Substitutions in a minibinder against a fibronectin type-III domain

The target was a fibronectin type-III domain-containing protein from Sauria.

Target sequence: MPDFINYTPASPSAPRVVDTTMHSISLAWSKPTYDGGADLLGYVLEMKEEGSEQWYRAHTTATLRNAEFIVTGLKTNQKYQFRVAATNVNGMSEFSESSAEIEPVERIGNLKT

Starting minibinder: SEEEEEDRRLFRILLRRKLRRIERFINQAREAGDEVSAARLEASKQNLRQNRNKYFLKFRAERAAQRRAAQ

Co-folded model of the target and the binder:
Amino acid sequence: MPDFINYTPASPSAPRVVDTTMHSISLAWSKPTYDGGADLLGYVLEMKEEGSEQWYRAHTTATLRNAEFIVTGLKTNQKYQFRVAATNVNGMSEFSESSAEIEPVERIGNLKT
Amino acid sequence: SEEEEEDRRLFRILLRRKLRRIERFINQAREAGDEVSAARLEASKQNLRQNRNKYFLKFRAERAAQRRAAQ
């Protein structure tokens, strides 16, 4: 019986910045092009600070349901990068490519990502 | 001027969209029981409203720079 083995999903797109405030960064991404043969259960978003090598979870829940999230509690004058992985019953994909370095600022206007 | 009127109109649209986005995330945070994030986002909303003129001036300066770069 071929092909009863399902896989982890393909990686999502790199997170893009939708908006920032003084202490938050709003992100969105595209779901993976291939779910691994099983429905996606959610996403894991990681972040790191400029000058650190350590990635850490950006959220307190086990996974995120939607392909968007807002990270709050961020320091002013600090740049951050983000990466995201998708999950299904078989496990977690590889992480996406990292986002650009983003600083939380209060502004109105277009964001380049 | 036409440029100033355009900038005011666009700023109003973008600010309204930003405030609505923040409100949506406040609701999501409260539904998830994350009152710390909800309070932080409420403060961000209030800062935008209280400092609207400051942010308009920054926006207008950015628009002028964009016009110069396009020439």
């Amino acid at each position: 019986m071929p092909d009863f083995i399902n896989y982890t999903p393909a990686s999502p797109s790199a997170p893009r910045v939708v908006d920032t405030t003084m202490h938050s960064i709003s992100l969105a991404w595209s779901k993976p092009t291939y779910d691994g043969g099983a429905d996606l259960l959610g996403y894991v978003l990681e972040m790191k600070e400029e000058g650190s090598e350590q990635w850490y979870r950006a959220h307190t829940t086990a996974t995120l349901r939607n392909a968007e999230f807002i990270v709050t509690g961020l320091k002013t004058n600090q740049k951050y990068q983000f990466r995201v992985a998708a999950t299904n019953v078989n496990g977690m994909s590889e992480f996406s490519e990292s986002s650009a370095e983003i600083e939380p600022v209060e502004r109105i206007g277009n964001l380049k990502t | 001027s036409e440029e100033e009127e355009e900038d005011r109109r666009l700023f109003r649209i973008l600010l309204r969209r930003k405030l609505r986005r923040i409100e949506r995330f406040i609701n999501q945070a409260r539904e998830a029981g994350d009152e710390v994030s909800a309070a932080r986002l409420e403060a961000s909303k209030q800062n935008l409203r209280q400092n609207r003129n400051k942010y308009f001036l920054k926006f207008r300066a950015e628009r002028a720079a964009q016009r110069r770069a396009a020439q």

All structures and outcomes described here were computed, and none was measured in an experiment.

Round 1. The binder received I22L in helix 1 and R40W in helix 2. I22 had grazed the target's T21, while R40 lay against its G73. Predicted binding was stronger, and the variant became the working design. L22 lightly touched target T21 and I70, and W40 covered H23, T72 and G73. The broad indole may have helped, though the two substitutions were not tested separately.

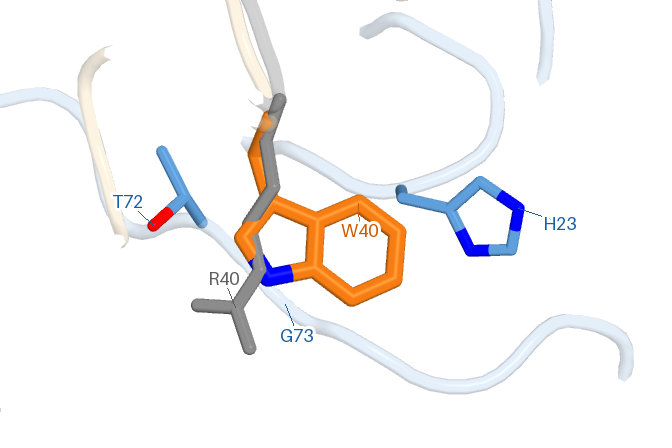
R40W beside target H23, T72 and G73, with the old side chain gray, the new one orange and target residues blue. The close-ups each come from a single predicted structure, whose polar contacts are dashed; the text counts only contacts that most of the models share.

Round 2. R21Q replaced an arginine that packed on target V18 and formed a salt bridge with D19, and F59A trimmed a ring resting on target I108 and G109. Predicted affinity fell sharply, and the binder could not be placed reliably. Losing a charge pair and a hydrophobic contact together was a plausible cause.

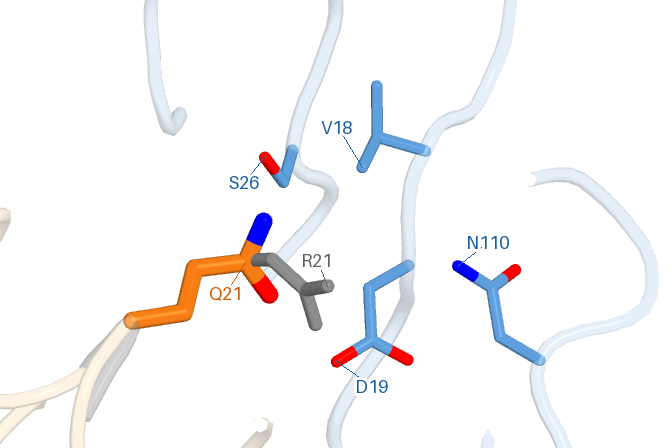
R21Q near target V18 and D19, overlaid on the earlier pose.

Round 3. F11V, S44N, L48M and E62Y altered residues that met the target's I108, T21, E106 and R107, respectively, the last through a salt bridge. The result was a large predicted loss, with no dependable docking. Valine has less reach than phenylalanine and tyrosine lacks glutamate's charge, but no single culprit could be identified.

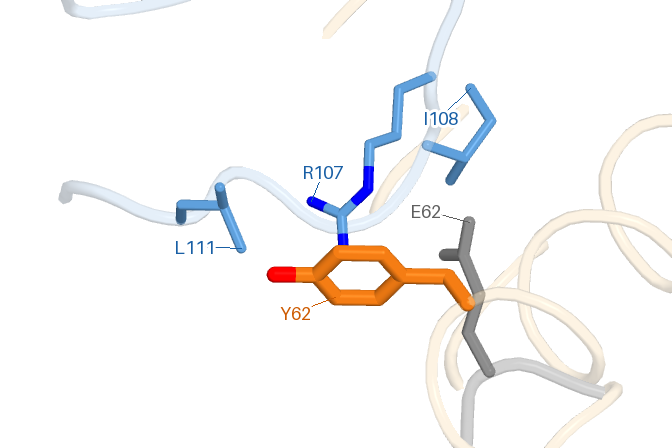
E62Y near target R107 and I108, overlaid on the earlier pose.

Round 4. R21E reversed the charge paired with target D19, while K58R changed a helix 2 residue with no stable contact. Predicted binding was much weaker, and the binder's position was uncertain. Repulsion between the new glutamate and the target's aspartate seemed the likeliest explanation.

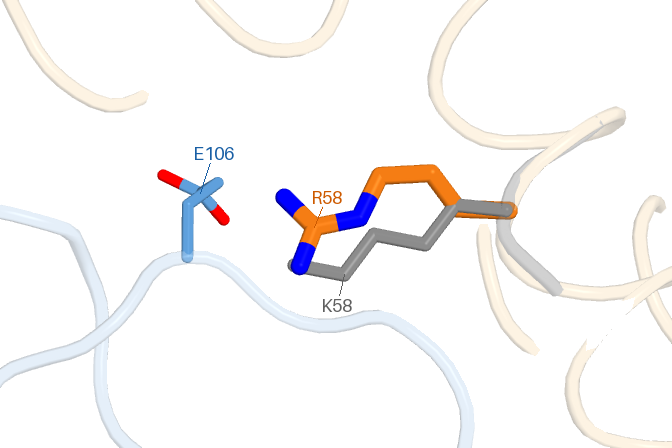
K58R near target E106, overlaid on the earlier pose.

Round 5. Q28Y replaced a helix 1 glutamine that brushed target N66 and E68, and K58Q replaced the lysine that lacked a regular partner. Predicted affinity was essentially unchanged, and neither substitution was kept. Y28 only skimmed target E68, and Q58 only E106, apparently adding little to the interface.

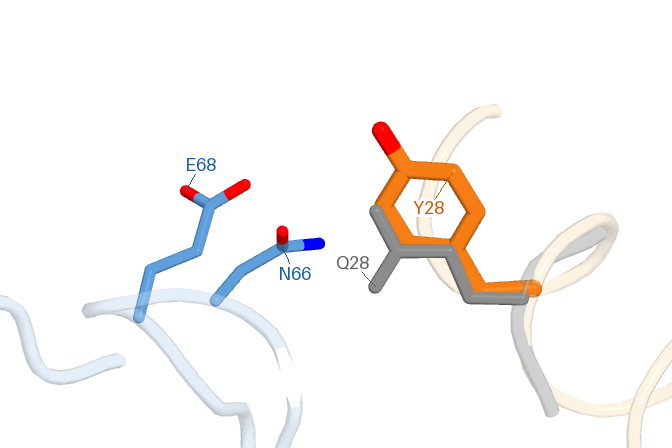
Q28Y near target N66 and E68.

Round 6. Q28Y was tried again, now with A29F at a neighbor that had made no lasting contact. Predicted affinity increased, and both entered the working design. Y28 now packed on the target's F69, and F29 on F69 and I70. Comparison with round 5 suggested that F29 mattered, alone or together with Y28, by covering this hydrophobic stretch of strand.

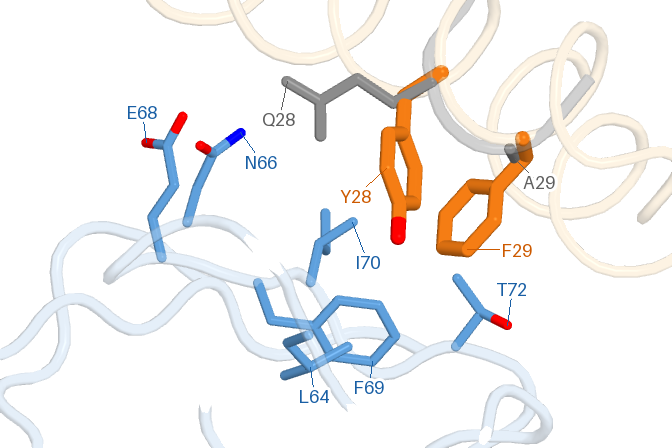
Q28Y and A29F beside target E68, F69 and I70.

Round 7. E2P, W40E, K45I and K58Q came together. W40 had covered target H23, T72 and G73, K58 had just reached E106, and E2 and K45 had no steady partners. This gave a predicted gain, and all four were carried forward. E40 still packed on target H23 and T72 and added a hydrogen bond to the G73 backbone. Binder F29 also reached target T72, and F59 settled against G109. P2 and I45 stayed clear of the target, and Q58 remained marginal. The new hydrogen bond may have contributed, but its effect was not isolated.

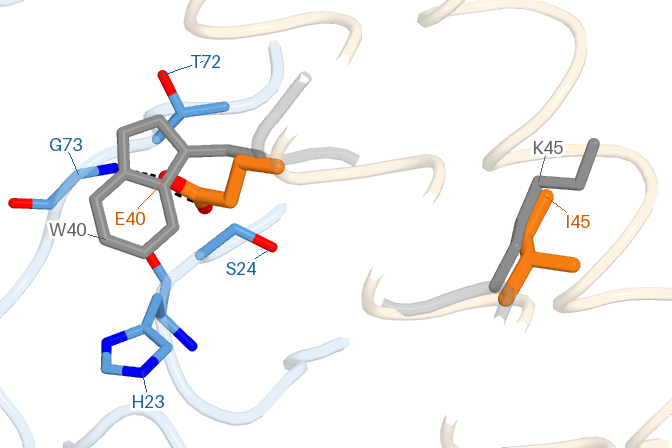
W40E and K45I, with target H23, T72 and G73.

Round 8. The substitutions were L15V, F25N, E40Y and F59W. L15 had grazed target I108, F25 had spanned E68, F69 and I70, E40 had bonded to G73, and F59 had covered I108 and G109. Predicted affinity was far lower, and the binder shifted. V15 packed on target I108, but W59 scarcely reached it, N25 kept only I70, and Y40 lacked the hydrogen bond. Binder R24 also lost its salt bridge to target E68, so the damage appeared widespread.

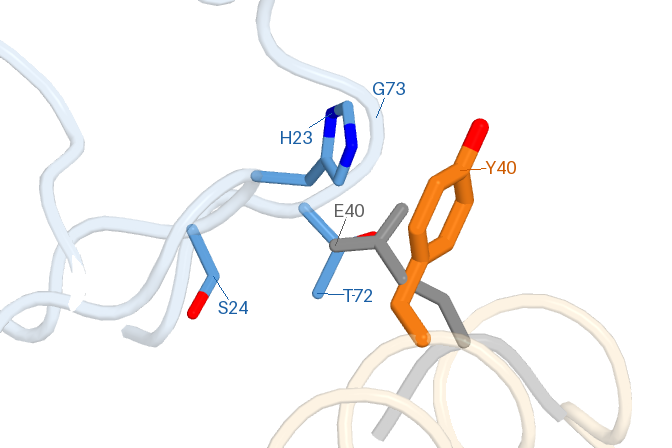
E40Y beside target H23, T72 and G73.

Round 9. In helix 2, N47D changed a residue barely in reach of target M22 and E106, and E62P removed the salt-bridge partner of target R107. Predicted binding weakened greatly. Neither new residue held a contact, and binder F59 left target G109. Proline may have disturbed the helix as well as removing the charge, and aspartate may have been unwelcome near target E106.

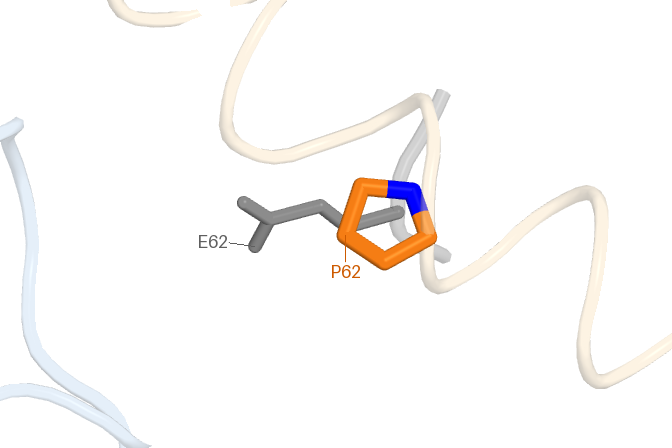
E62P, with the old binder overlaid on the new pose and no target residue close enough to draw.

Round 10. L14I and F25L changed helix 1 residues that packed on target I108 and on E68 through I70, respectively. A large predicted loss followed, even though I14 touched the target from I108 through L111. L25 retained only target I70, while binder Y28 lost F69 and R24 lost E68. Leucine probably could not replace the flat ring across that strand.

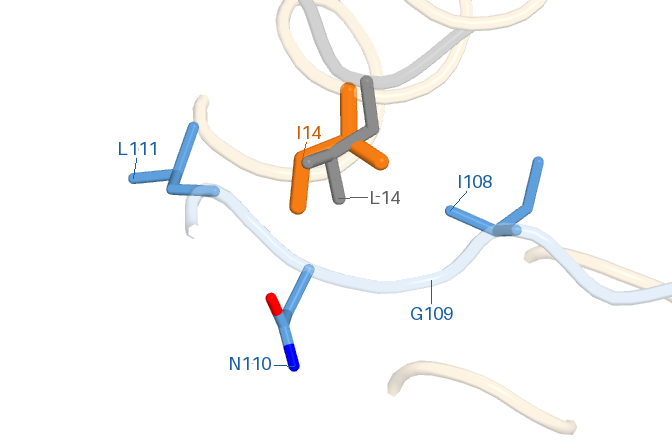
L14I beside target I108, G109, N110 and L111.

Round 11. F11M and F59M replaced the rings on target I108, Y28W enlarged the one on F69, and L41Y changed a leucine lying on I70 and T72. Predicted affinity dropped steeply, leaving no trustworthy model of the complex. Crowding by tyrosine or poorer packing by the flexible methionines could have been responsible.

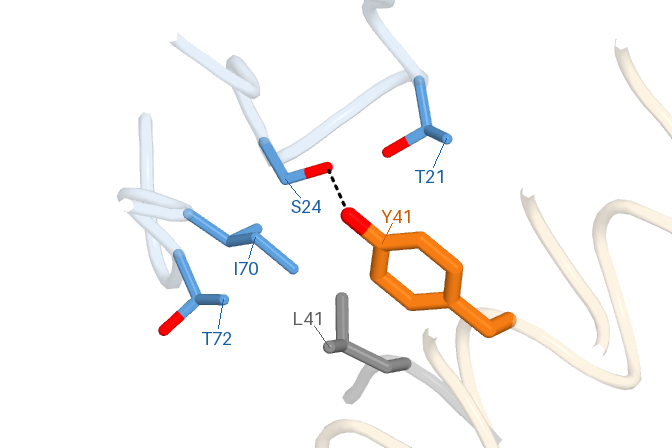
L41Y near target I70 and T72.

Round 12. L22V shortened a side chain by now packed on target T21, and R24P removed the arginine paired with target E68. Predicted binding was far weaker. V22 merely brushed target I70, and P24 held no contact. Besides forfeiting the salt bridge, a proline in mid-helix probably disrupted backbone hydrogen bonding.

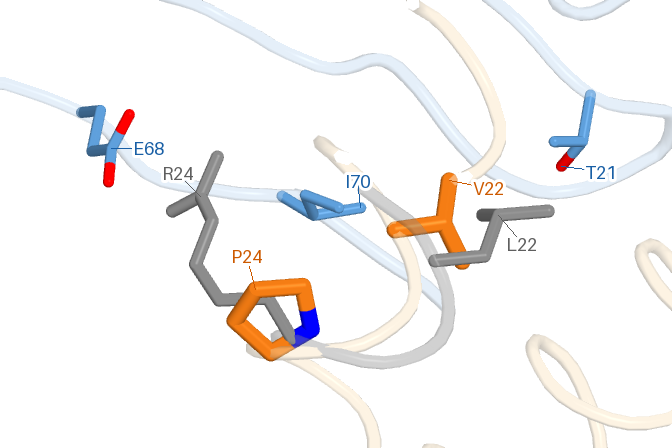
L22V and R24P near target T21, E68 and I70.

Round 13. R21A, L22I, F25Y and S37A altered the binder's salt bridge to target D19, its packing on T21, its cover of E68 through I70 and its hydrogen bond to T72. Predicted affinity decreased markedly. A21 lost contact, I22 only grazed target T21, and A37 touched T72 without bonding. Y25 hydrogen-bonded to target S26 and kept I70 but left E68 and F69, while binder R24 lost its salt bridge. One new polar contact apparently could not offset these losses.

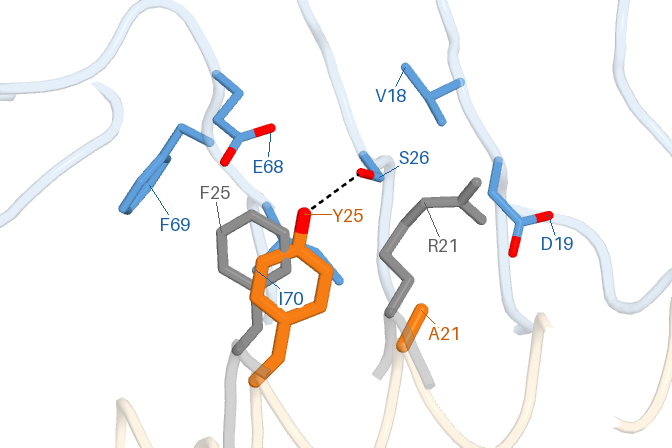
F25Y and R21A near target V18, D19, S26 and I70.

Round 14. L22I and S44T changed two residues packed on target T21, E40R replaced the glutamate bonded to G73, and A64R changed a position without steady contacts. The predicted loss was large, and no convincing pose emerged. Both I22 and R40 had been compatible with docking in the starting design, so those reversions alone seemed an incomplete explanation.

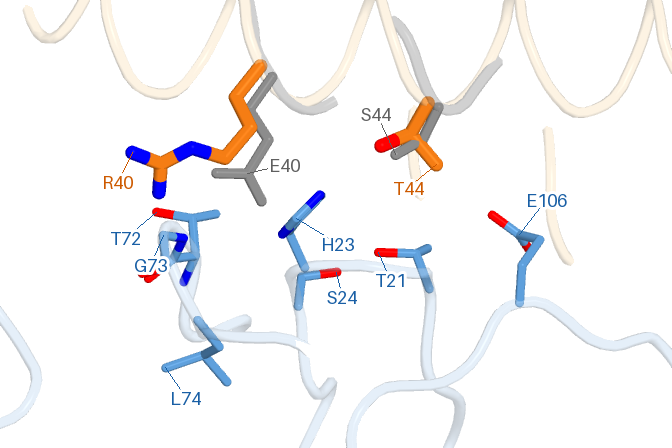
E40R and S44T near target T21, H23, T72 and G73, overlaid on the earlier pose.

Round 15. F25A and L48A cut back side chains resting on target E68 through I70 and on E106, respectively. Predicted affinity was much lower, with no well-defined placement. Alanine presumably left gaps in the packing from both helices.

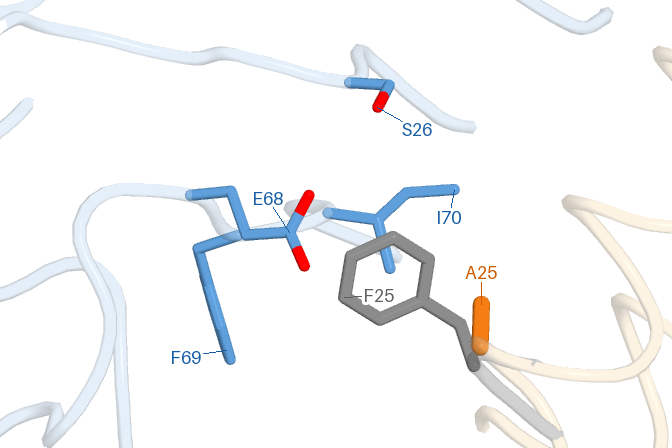
F25A near target E68, F69 and I70, overlaid on the earlier pose.

Round 16. L22Y put a ring in place of the leucine on target T21, and F59M removed the ring on I108 and G109. Predicted binding was substantially weaker. Y22 packed on target T21 and I70 and hydrogen-bonded to D19, but binder S44 lost T21 and M59 kept only I108. The bulky tyrosine may have displaced helix 2, though the contacts did not settle which substitution was costly.

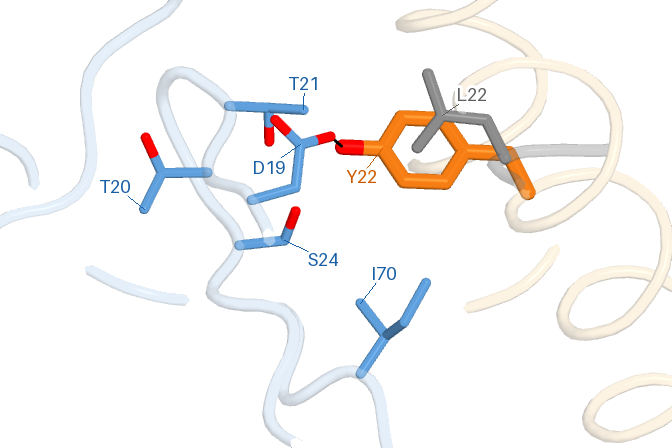
L22Y beside target D19, T21 and I70.

Round 17. R24F, S37T, L41I and Q58M changed residues that paired with target E68, hydrogen-bonded to T72, packed on I70 and T72, and grazed E106, in that order. Predicted affinity fell a long way. F24 could form no salt bridge, T37 lost the hydrogen bond, I41 lost target I70, and M58 stayed peripheral. Binder E40 also came off target H23 and T72, suggesting that the β-branched replacements fitted poorly here.

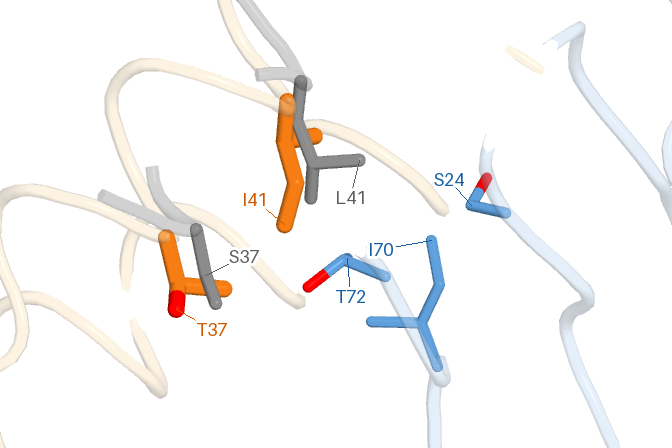
L41I and S37T near target I70 and T72.

Round 18. R24K exchanged the basic residue paired with target E68, and Q58R changed the glutamine on the fringe of E106. Predicted binding held about level, and the working design stayed as it was. K24 preserved the salt bridge, R58 remained marginal, and binder S44 gained a hydrogen bond to target E106. Positive charge at 24 seemed to matter more than which residue supplied it.

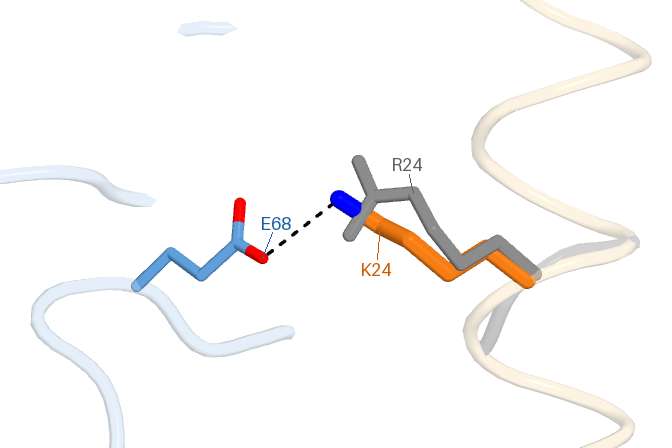
R24K beside target E68.

The best design overall came from round 7 and carried E2P, I22L, Q28Y, A29F, R40E, K45I and K58Q. Its interface was modelled with confidence, and its predicted affinity was far higher than that of the starting design.

Final minibinder: SPEEEEDRRLFRILLRRKLRRLERFINYFREAGDEVSAAELEASIQNLRQNRNKYFLQFRAERAAQRRAAQ

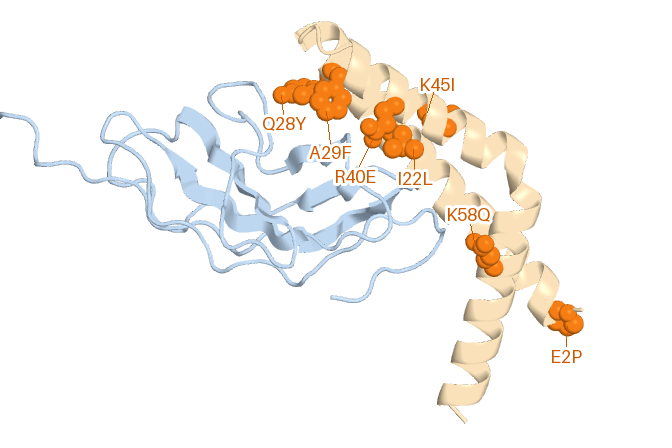
The final complex, with the target pale blue, the binder pale orange and side chains that differ from the start as orange spheres.

Because substitutions always came in groups, the preferences at individual positions remained inferences. The predictions favored hydrophobic cover on two patches of the target: binder F25, Y28, F29 and L41 over the strand around F69 and I70, and binder F11, L14 and F59 around I108. Binder L22 and a small S44 suited target T21, while L48 and Y55 packed on E106.

Around those patches, the predictions favored complementary charge: binder K18 with target D19 and E106, R21 with D19, arginine or lysine at 24 with E68, and E62 with R107. Hydrogen bonds ran from binder S37 to target T72, from E40 to the G73 backbone, and from K18 to the T20 and R107 backbones. Binder position 58 tolerated lysine, glutamine or arginine. The changes to avoid, on these predictions, were removing or reversing the paired charges, replacing F25 or F59, and putting proline within the contacting stretch of either helix.